# Side-chain substitutions in a minibinder against a KTSC domain-containing protein

## The starting design

The starting design was a helical minibinder of 90 residues that lay with its third helix against the target, a KTSC domain-containing protein from Saprospiraceae. All structures and outcomes described here came from computational models, and none was checked by experiment.

Target sequence: MRLLGTVPHQNALISVFKSNNKISIKIEVGPFEQHYKFLETEHLYDFESVKRFIDEEFISHSYAVFDQMNLKYQSICEQL

Starting binder sequence: SMTREEIIARIKEVLSLLPDDHEVARKAKRFLRKLLSIAEKGGKIDRHLVEMLKYYHARVSNTPEAKTDPNFQRADKLMSEIKELMEELQ

Predicted complex (target, then binder):
């Protein structure tokens, strides 16, 4: 798996990887991360083509998921 | 330490700037009140607290208000400074 590049977005770190015929997008915020794996296509094959899909909607959705992750994370932390 | 006092002062300012009737702000303030209590009692500001501040800071930064509301903009800047100061204590 090879790092193609990173996209800094406010306080989140977004990394794009390539491995054989797969493209991966990782977004990290605090103790959480999301990892999306795609098959390479004519529309998704390099850093620049992936950046087109990392738009405001992608970011907004990612934070909604992080909010749910944080709810469970806090519940677990309270039991420790 | 002067670093701990600087953290305390900035937390108090963020708490005064952010509204209680905004969902993201309310949750961030709840965390910040816990952090403030730990800091004021001389408790350990550990890696876990740094990671949680990173999360809540990112959440505040991603609000529409962070682009348009001076109080959110200042709170966002203060949270970044708190994070840097907490890293100094590690």
């Amino acid at each position: 798996m090879r790092l193609l590049g990173t996209v800094p977005h406010q306080n989140a770190l977004i990394s794009v990887f390539k491995s054989n015929n797969k493209i991966s997008i990782k977004i990290e915020v605090g103790p959480f991360e999301q990892h999306y794996k795609f098959l390479e296509t004519e529309h998704l094959y390099d850093f620049e083509s992936v950046k087109r899909f990392i738009d405001e909607e992608f970011i907004s959705h990612s934070y909604a998921v992080f909010d749910q992750m944080n709810l469970k994370y806090q519940s677990i932390c309270e039991q420790l | 330490s002067m670093t701990r006092e600087e953290i305390i002062a900035r937390i108090k300012e963020v708490l005064s700037l952010l509204p209680d009737d905004h969902e993201v702000a309310r949750k961030a303030k709840r965390f910040l009140r816990k952090l403030l209590s730990i800091a004021e009692k001389g408790g350990k500001i550990d890696r876990h607290l740094v990671e949680m501040l990173k999360y809540y800071h990112a959440r505040v930064s991603n609000t529409p208000e962070a682009k348009t509301d001076p109080n959110f903009q200042r709170a966002d800047k203060l949270m970044s400074e708190i994070k840097e100061l907490m890293e100094e204590l590690q």

At one end of the interface, binder H48, E51 and M52 rested on target P31 and Y73. In the middle, binder Y55, Y56 and R59 met the target helix carrying Y63, F66, D67 and N70. At the other end, binder H57, A58, S61 and N62 lay against target Y63 and the loop containing Q10 and N11. Each variant was compared with its parent, the best design up to that point, and all substitutions were in the binder.

## The binding face of helix 3

M52H replaced a methionine that lay against target P31 and Y73. The substitution was predicted to improve binding and was carried forward. The histidine kept the Y73 contact and added a hydrogen bond to target N70, so a ring with polar atoms probably suited this partly polar surface. Nearby, binder K54 reached target G30 and binder Y56 bonded to target Q74, while binder H48 left Y73.

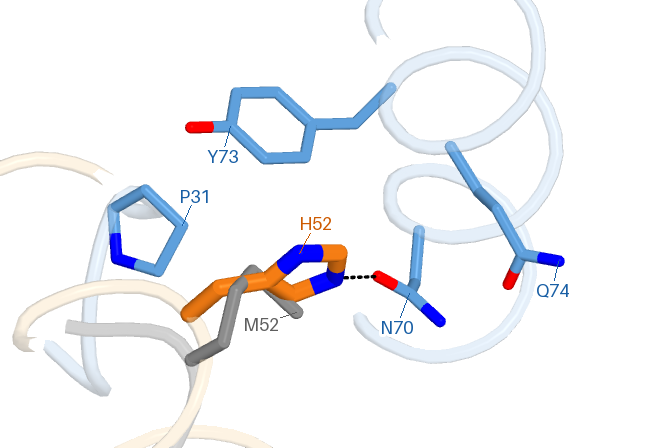
M52H, with the old side chain in gray, the new one in orange and target P31, N70, Y73 and Q74 in blue. Here and below, any dashes link polar atoms that lie close in one sampled model; the description keeps to bonds found in a majority of the models.

A58S added a hydroxyl to the alanine nestled against target N11 and Y63. Predicted affinity was essentially unchanged, and the alanine stayed. The serine still touched N11, and both it and binder N62 hydrogen-bonded to Y63. These bonds may only have repaid the cost of removing water from the polar groups.

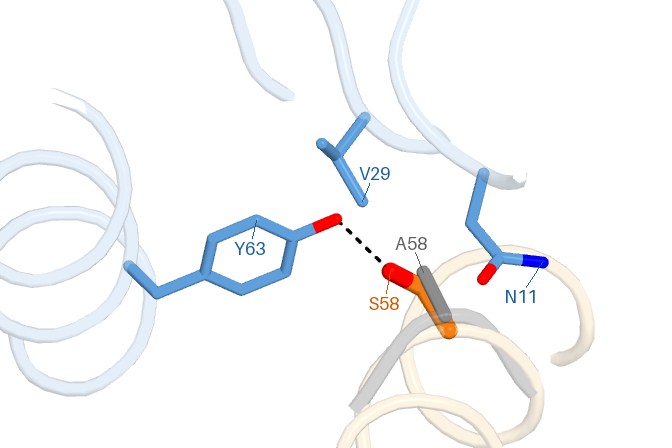
A58S beside target N11, V29 and Y63.

Y56H exchanged a tyrosine that hydrogen-bonded to target N70 and Q74. This variant came out behind in the prediction and was dropped. The histidine only grazed both residues, apparently being too short to bond to them, and binder R59 lost its packing against target D67.

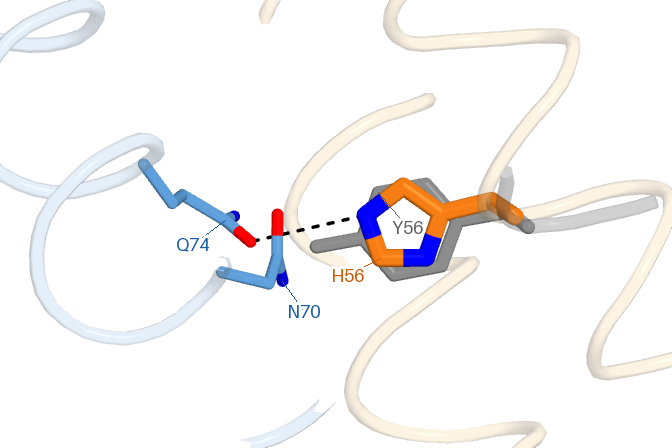
Y56H with target N70 and Q74.

A58I put a branched side chain where alanine met target N11 and Y63. Predicted affinity fell sharply. No reliable binding arrangement emerged, which suggested that the site had too little room for isoleucine.

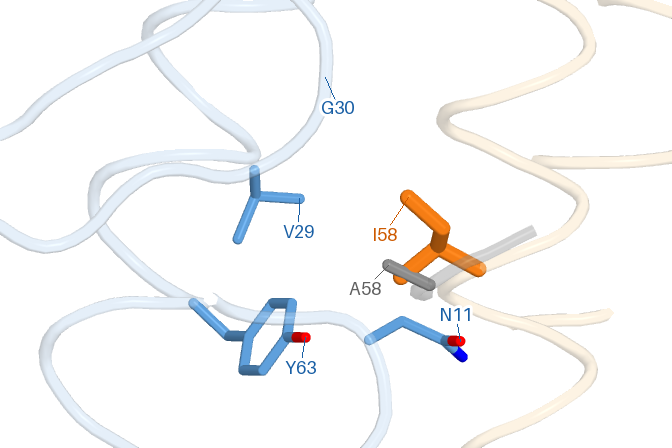
A58I among target N11, V29, G30 and Y63.

Y55F removed the hydroxyl from a tyrosine that packed against target F32, F66 and N70 and hydrogen-bonded to D67. The prediction was level with that of the parent, which was retained. Phenylalanine gave up the bond but preserved all the packing, implying that the ring mattered more than the hydroxyl.

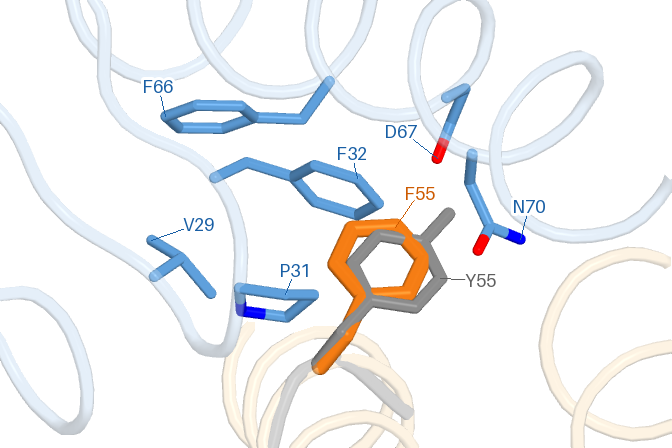
Y55F with target V29, P31, F32, F66, D67 and N70.

Y55V replaced the same tyrosine, ring included, with a small aliphatic residue. This was predicted to impair binding severely, and the binder could not be placed with confidence. Valine was presumably unable to fill the space beside target F32 and F66.

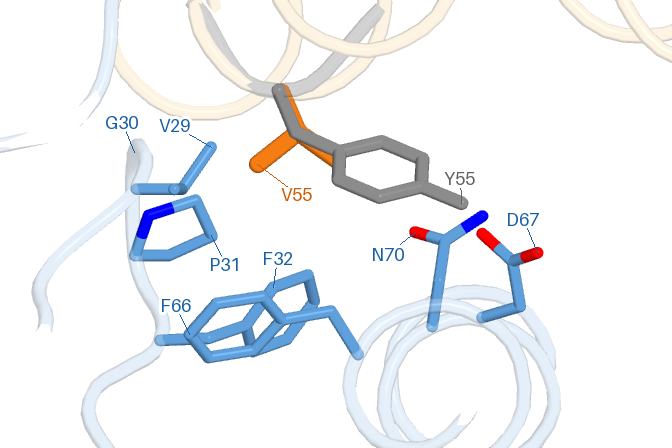
Y55V, laid onto the parent's pose, with target V29, G30, P31, F32, F66, D67 and N70.

Y55W enlarged the ring facing target F32, F66 and N70. Predicted affinity rose, and this variant became the parent. Tryptophan held those contacts and also packed against target V29, Y63 and D67, although binder R59 came away from Y63. Taken with the phenylalanine and valine results, this pointed to a site that favored broad aromatic coverage.

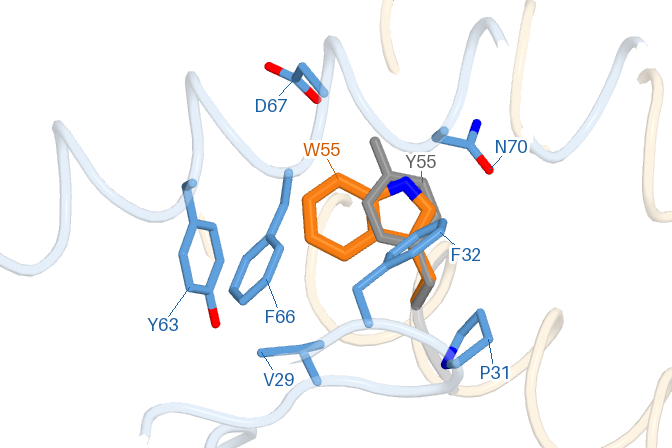
Y55W with target V29, P31, F32, Y63, F66, D67 and N70.

Y56Q offered a flexible amide in place of the tyrosine bonded to target N70 and Q74. The variant came out far behind in the prediction. Glutamine made neither bond and only brushed N70. As with histidine, polarity alone seemed insufficient without the reach and rigidity of tyrosine.

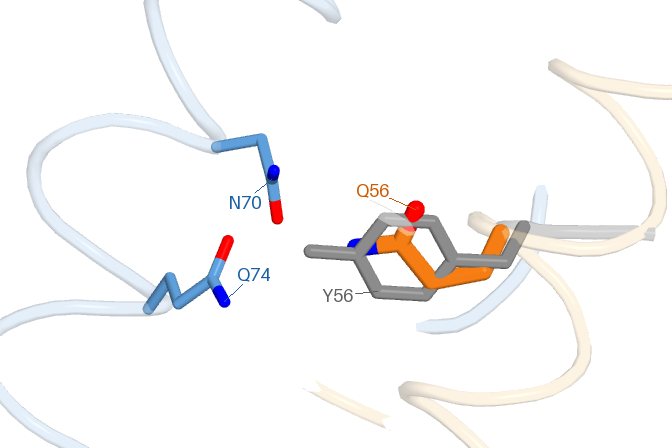
Y56Q with target N70 and Q74.

N62H changed an asparagine that rested on target Y63. It was predicted to improve binding and was adopted. Histidine packed against the same residue, so the contacts offered no clear explanation, though its ring may have fitted the tyrosine better.

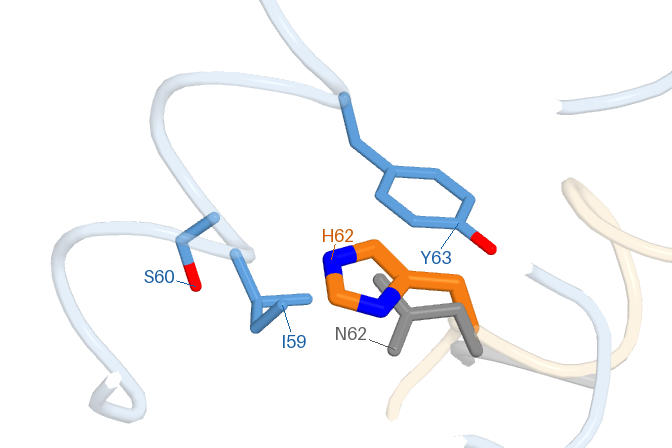
N62H beside target I59, S60 and Y63.

## Helix 2 and the borders of the interface

R30M, E51F, A58M and D76E were introduced together. In the parent, binder R30 on helix 2 formed a salt bridge with target E78, E51 touched target P31, A58 met target N11 and Y63, and D76 on helix 5 grazed target Q10. Predicted affinity dropped steeply, and the set was discarded.

The binder shifted, leaving its M30 and E76 without stable partners. Binder F51 lay on target P31 and Y73, and M58 kept the alanine's neighbors. Binder W55 traded its packing on target Y63 and D67 for a hydrogen bond to D67, and binder Y56 lost its bond to target N70. A new salt bridge from binder K27 to D67 and renewed packing of binder R59 on Y63 did not compensate. Crowding at position 58 would fit the isoleucine result, but no single substitution could be blamed.

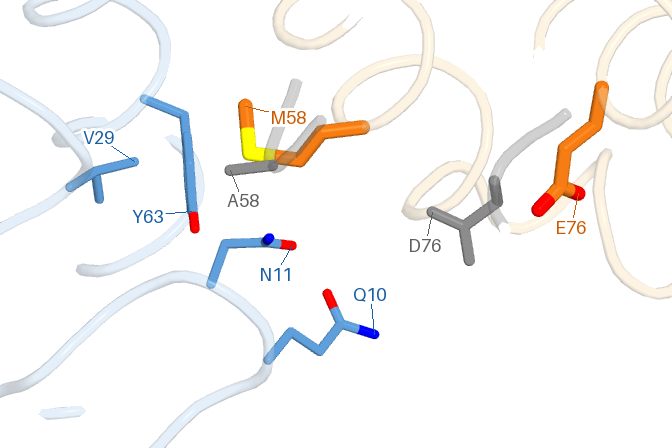
A58M and D76E with target Q10, N11, V29 and Y63.

K34E reversed the charge of a helix 2 lysine that had no persistent contact with the target. The prediction hardly moved, and the parent stood. The glutamate lay near the like charge of target E78, but water may have screened the repulsion at this edge.

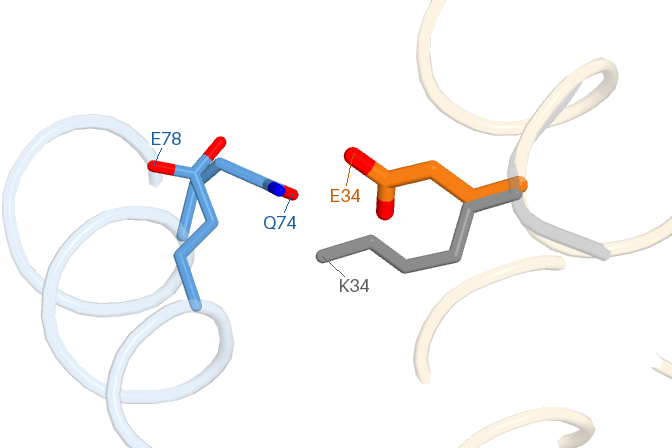
K34E near target Q74 and E78.

A58W placed the largest side chain at the alanine touching target N11 and Y63. It was predicted to impair binding greatly, and the model found no dependable pose. Lack of space was again the likely cause.

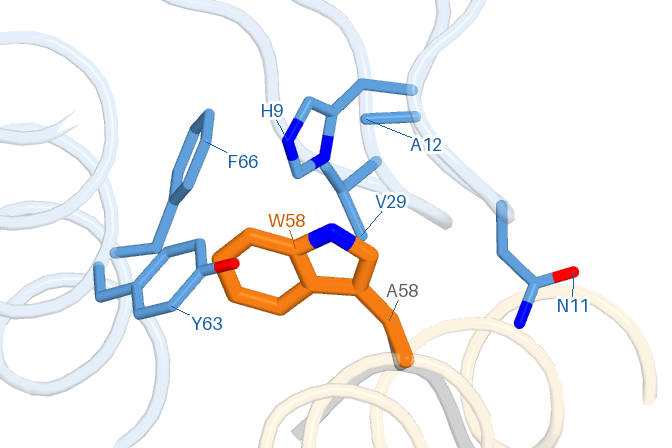
A58W among target H9, N11, A12, V29, Y63 and F66.

R30K swapped the arginine paired with target E78 for another basic residue. Predicted affinity held steady, and the substitution was not kept. Lysine preserved the salt bridge, which probably made the two interchangeable.

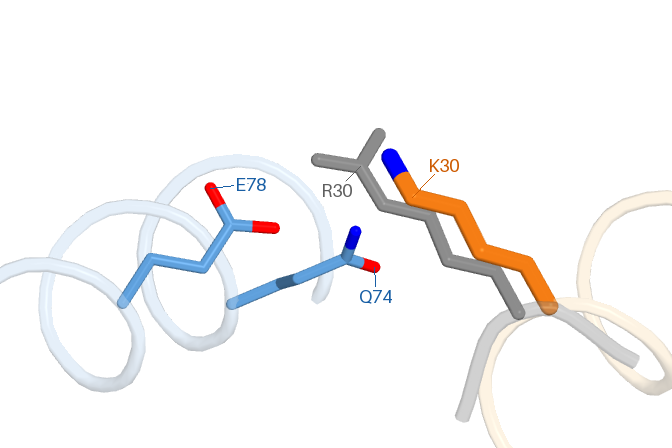
R30K with target Q74 and E78.

## The target's strands and adjoining loops

K27R, R30I, E51R and K54W were combined in one variant. Beforehand, binder K27 only skimmed target L71, R30 paired with target E78, E51 touched target P31, and K54 touched target G30. The combination came out ahead in the prediction and became the parent.

Binder W54 spread over target L13, E28, V29 and G30 and hydrogen-bonded to the backbone of target N11, while binder R51 covered G30 and P31. Binder R27 remained marginal. The salt bridge to target E78 and the bond from binder Y56 to target Q74 were both lost, so neither appeared essential. The tryptophan's new contacts were a plausible source of the gain, but this variant alone could not show that.

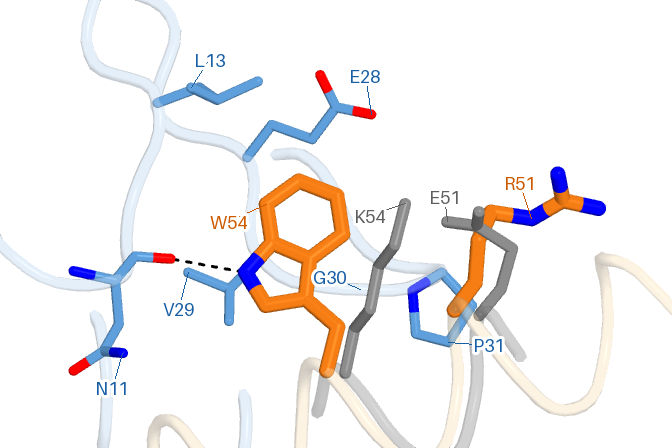
K54W and E51R with target N11, L13, E28, V29, G30 and P31.

W54K restored lysine in place of the tryptophan that covered the target strands and bonded to the N11 backbone. Predicted affinity fell, so tryptophan was retained. Lysine scarcely reached target V29 and G30, and binder R51 also lost G30. This isolated a contribution from W54, probably because its indole supplied both a flat packing surface and a hydrogen-bond donor.

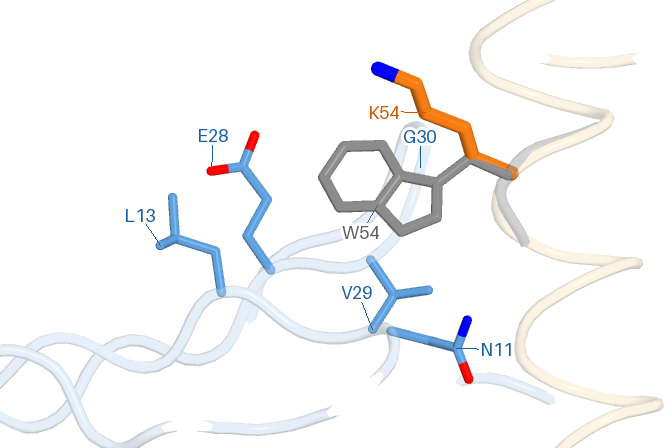
W54K with target N11, L13, E28, V29 and G30.

R51E reverted the arginine lying on target G30 and P31. The prediction showed no appreciable difference, and the parent was unchanged. Glutamate touched the same residues, suggesting that charge mattered little here.

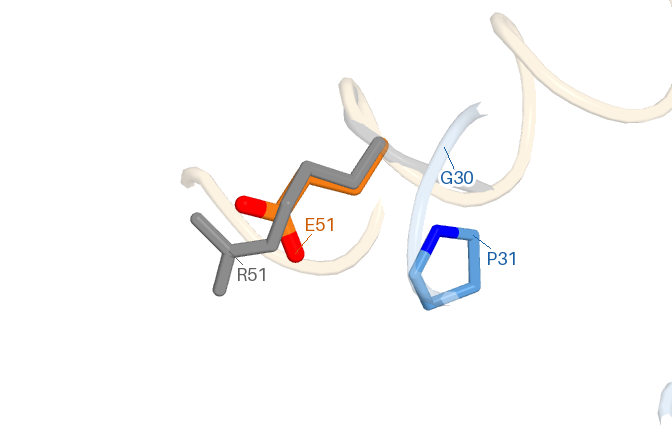
R51E beside target G30 and P31.

## The final design

The best design carried K27R, R30I, E51R, M52H, K54W, Y55W and N62H. It came out far ahead of the starting design in the prediction, with a confidently modelled interface.

Final binder sequence: SMTREEIIARIKEVLSLLPDDHEVARRAKIFLRKLLSIAEKGGKIDRHLVRHLWWYHARVSHTPEAKTDPNFQRADKLMSEIKELMEELQ

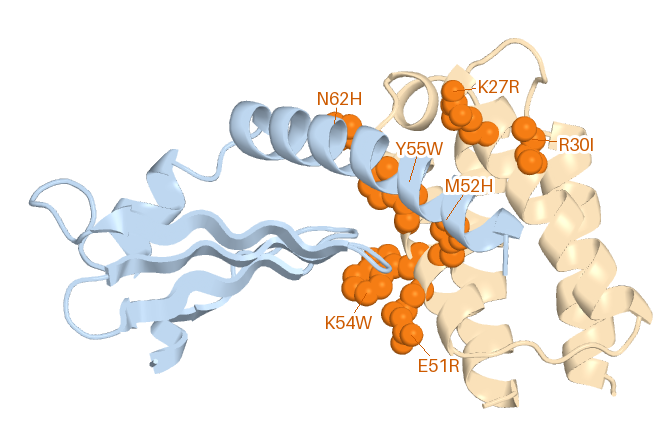
The final complex, with the target in pale blue, the binder in pale orange and side chains that differ from the start as orange spheres.

The predictions favored an interface carried by binder helix 3 and built around two large aromatic residues. Tryptophan suited position 55, against target V29, F32, Y63 and F66, and position 54, where it covered the strands and bonded to the target N11 backbone. Binder H52 and Y56 supplied rings that hydrogen-bonded to target N70. Histidine was also favored at 62, where in the final model it packed against target Y63 and bonded to target S60. Binder R59, paired with target D67, and binder S61, bonded to target N11, completed the site but were never varied.

Position 58 was best kept small, as alanine or serine, whereas position 51 accepted either charge and the helix 2 charges near target E78 seemed to matter little. The predictions argued against bulk at 58, loss of the aromatic ring at 54 or 55, and shorter polar replacements for the tyrosine at 56.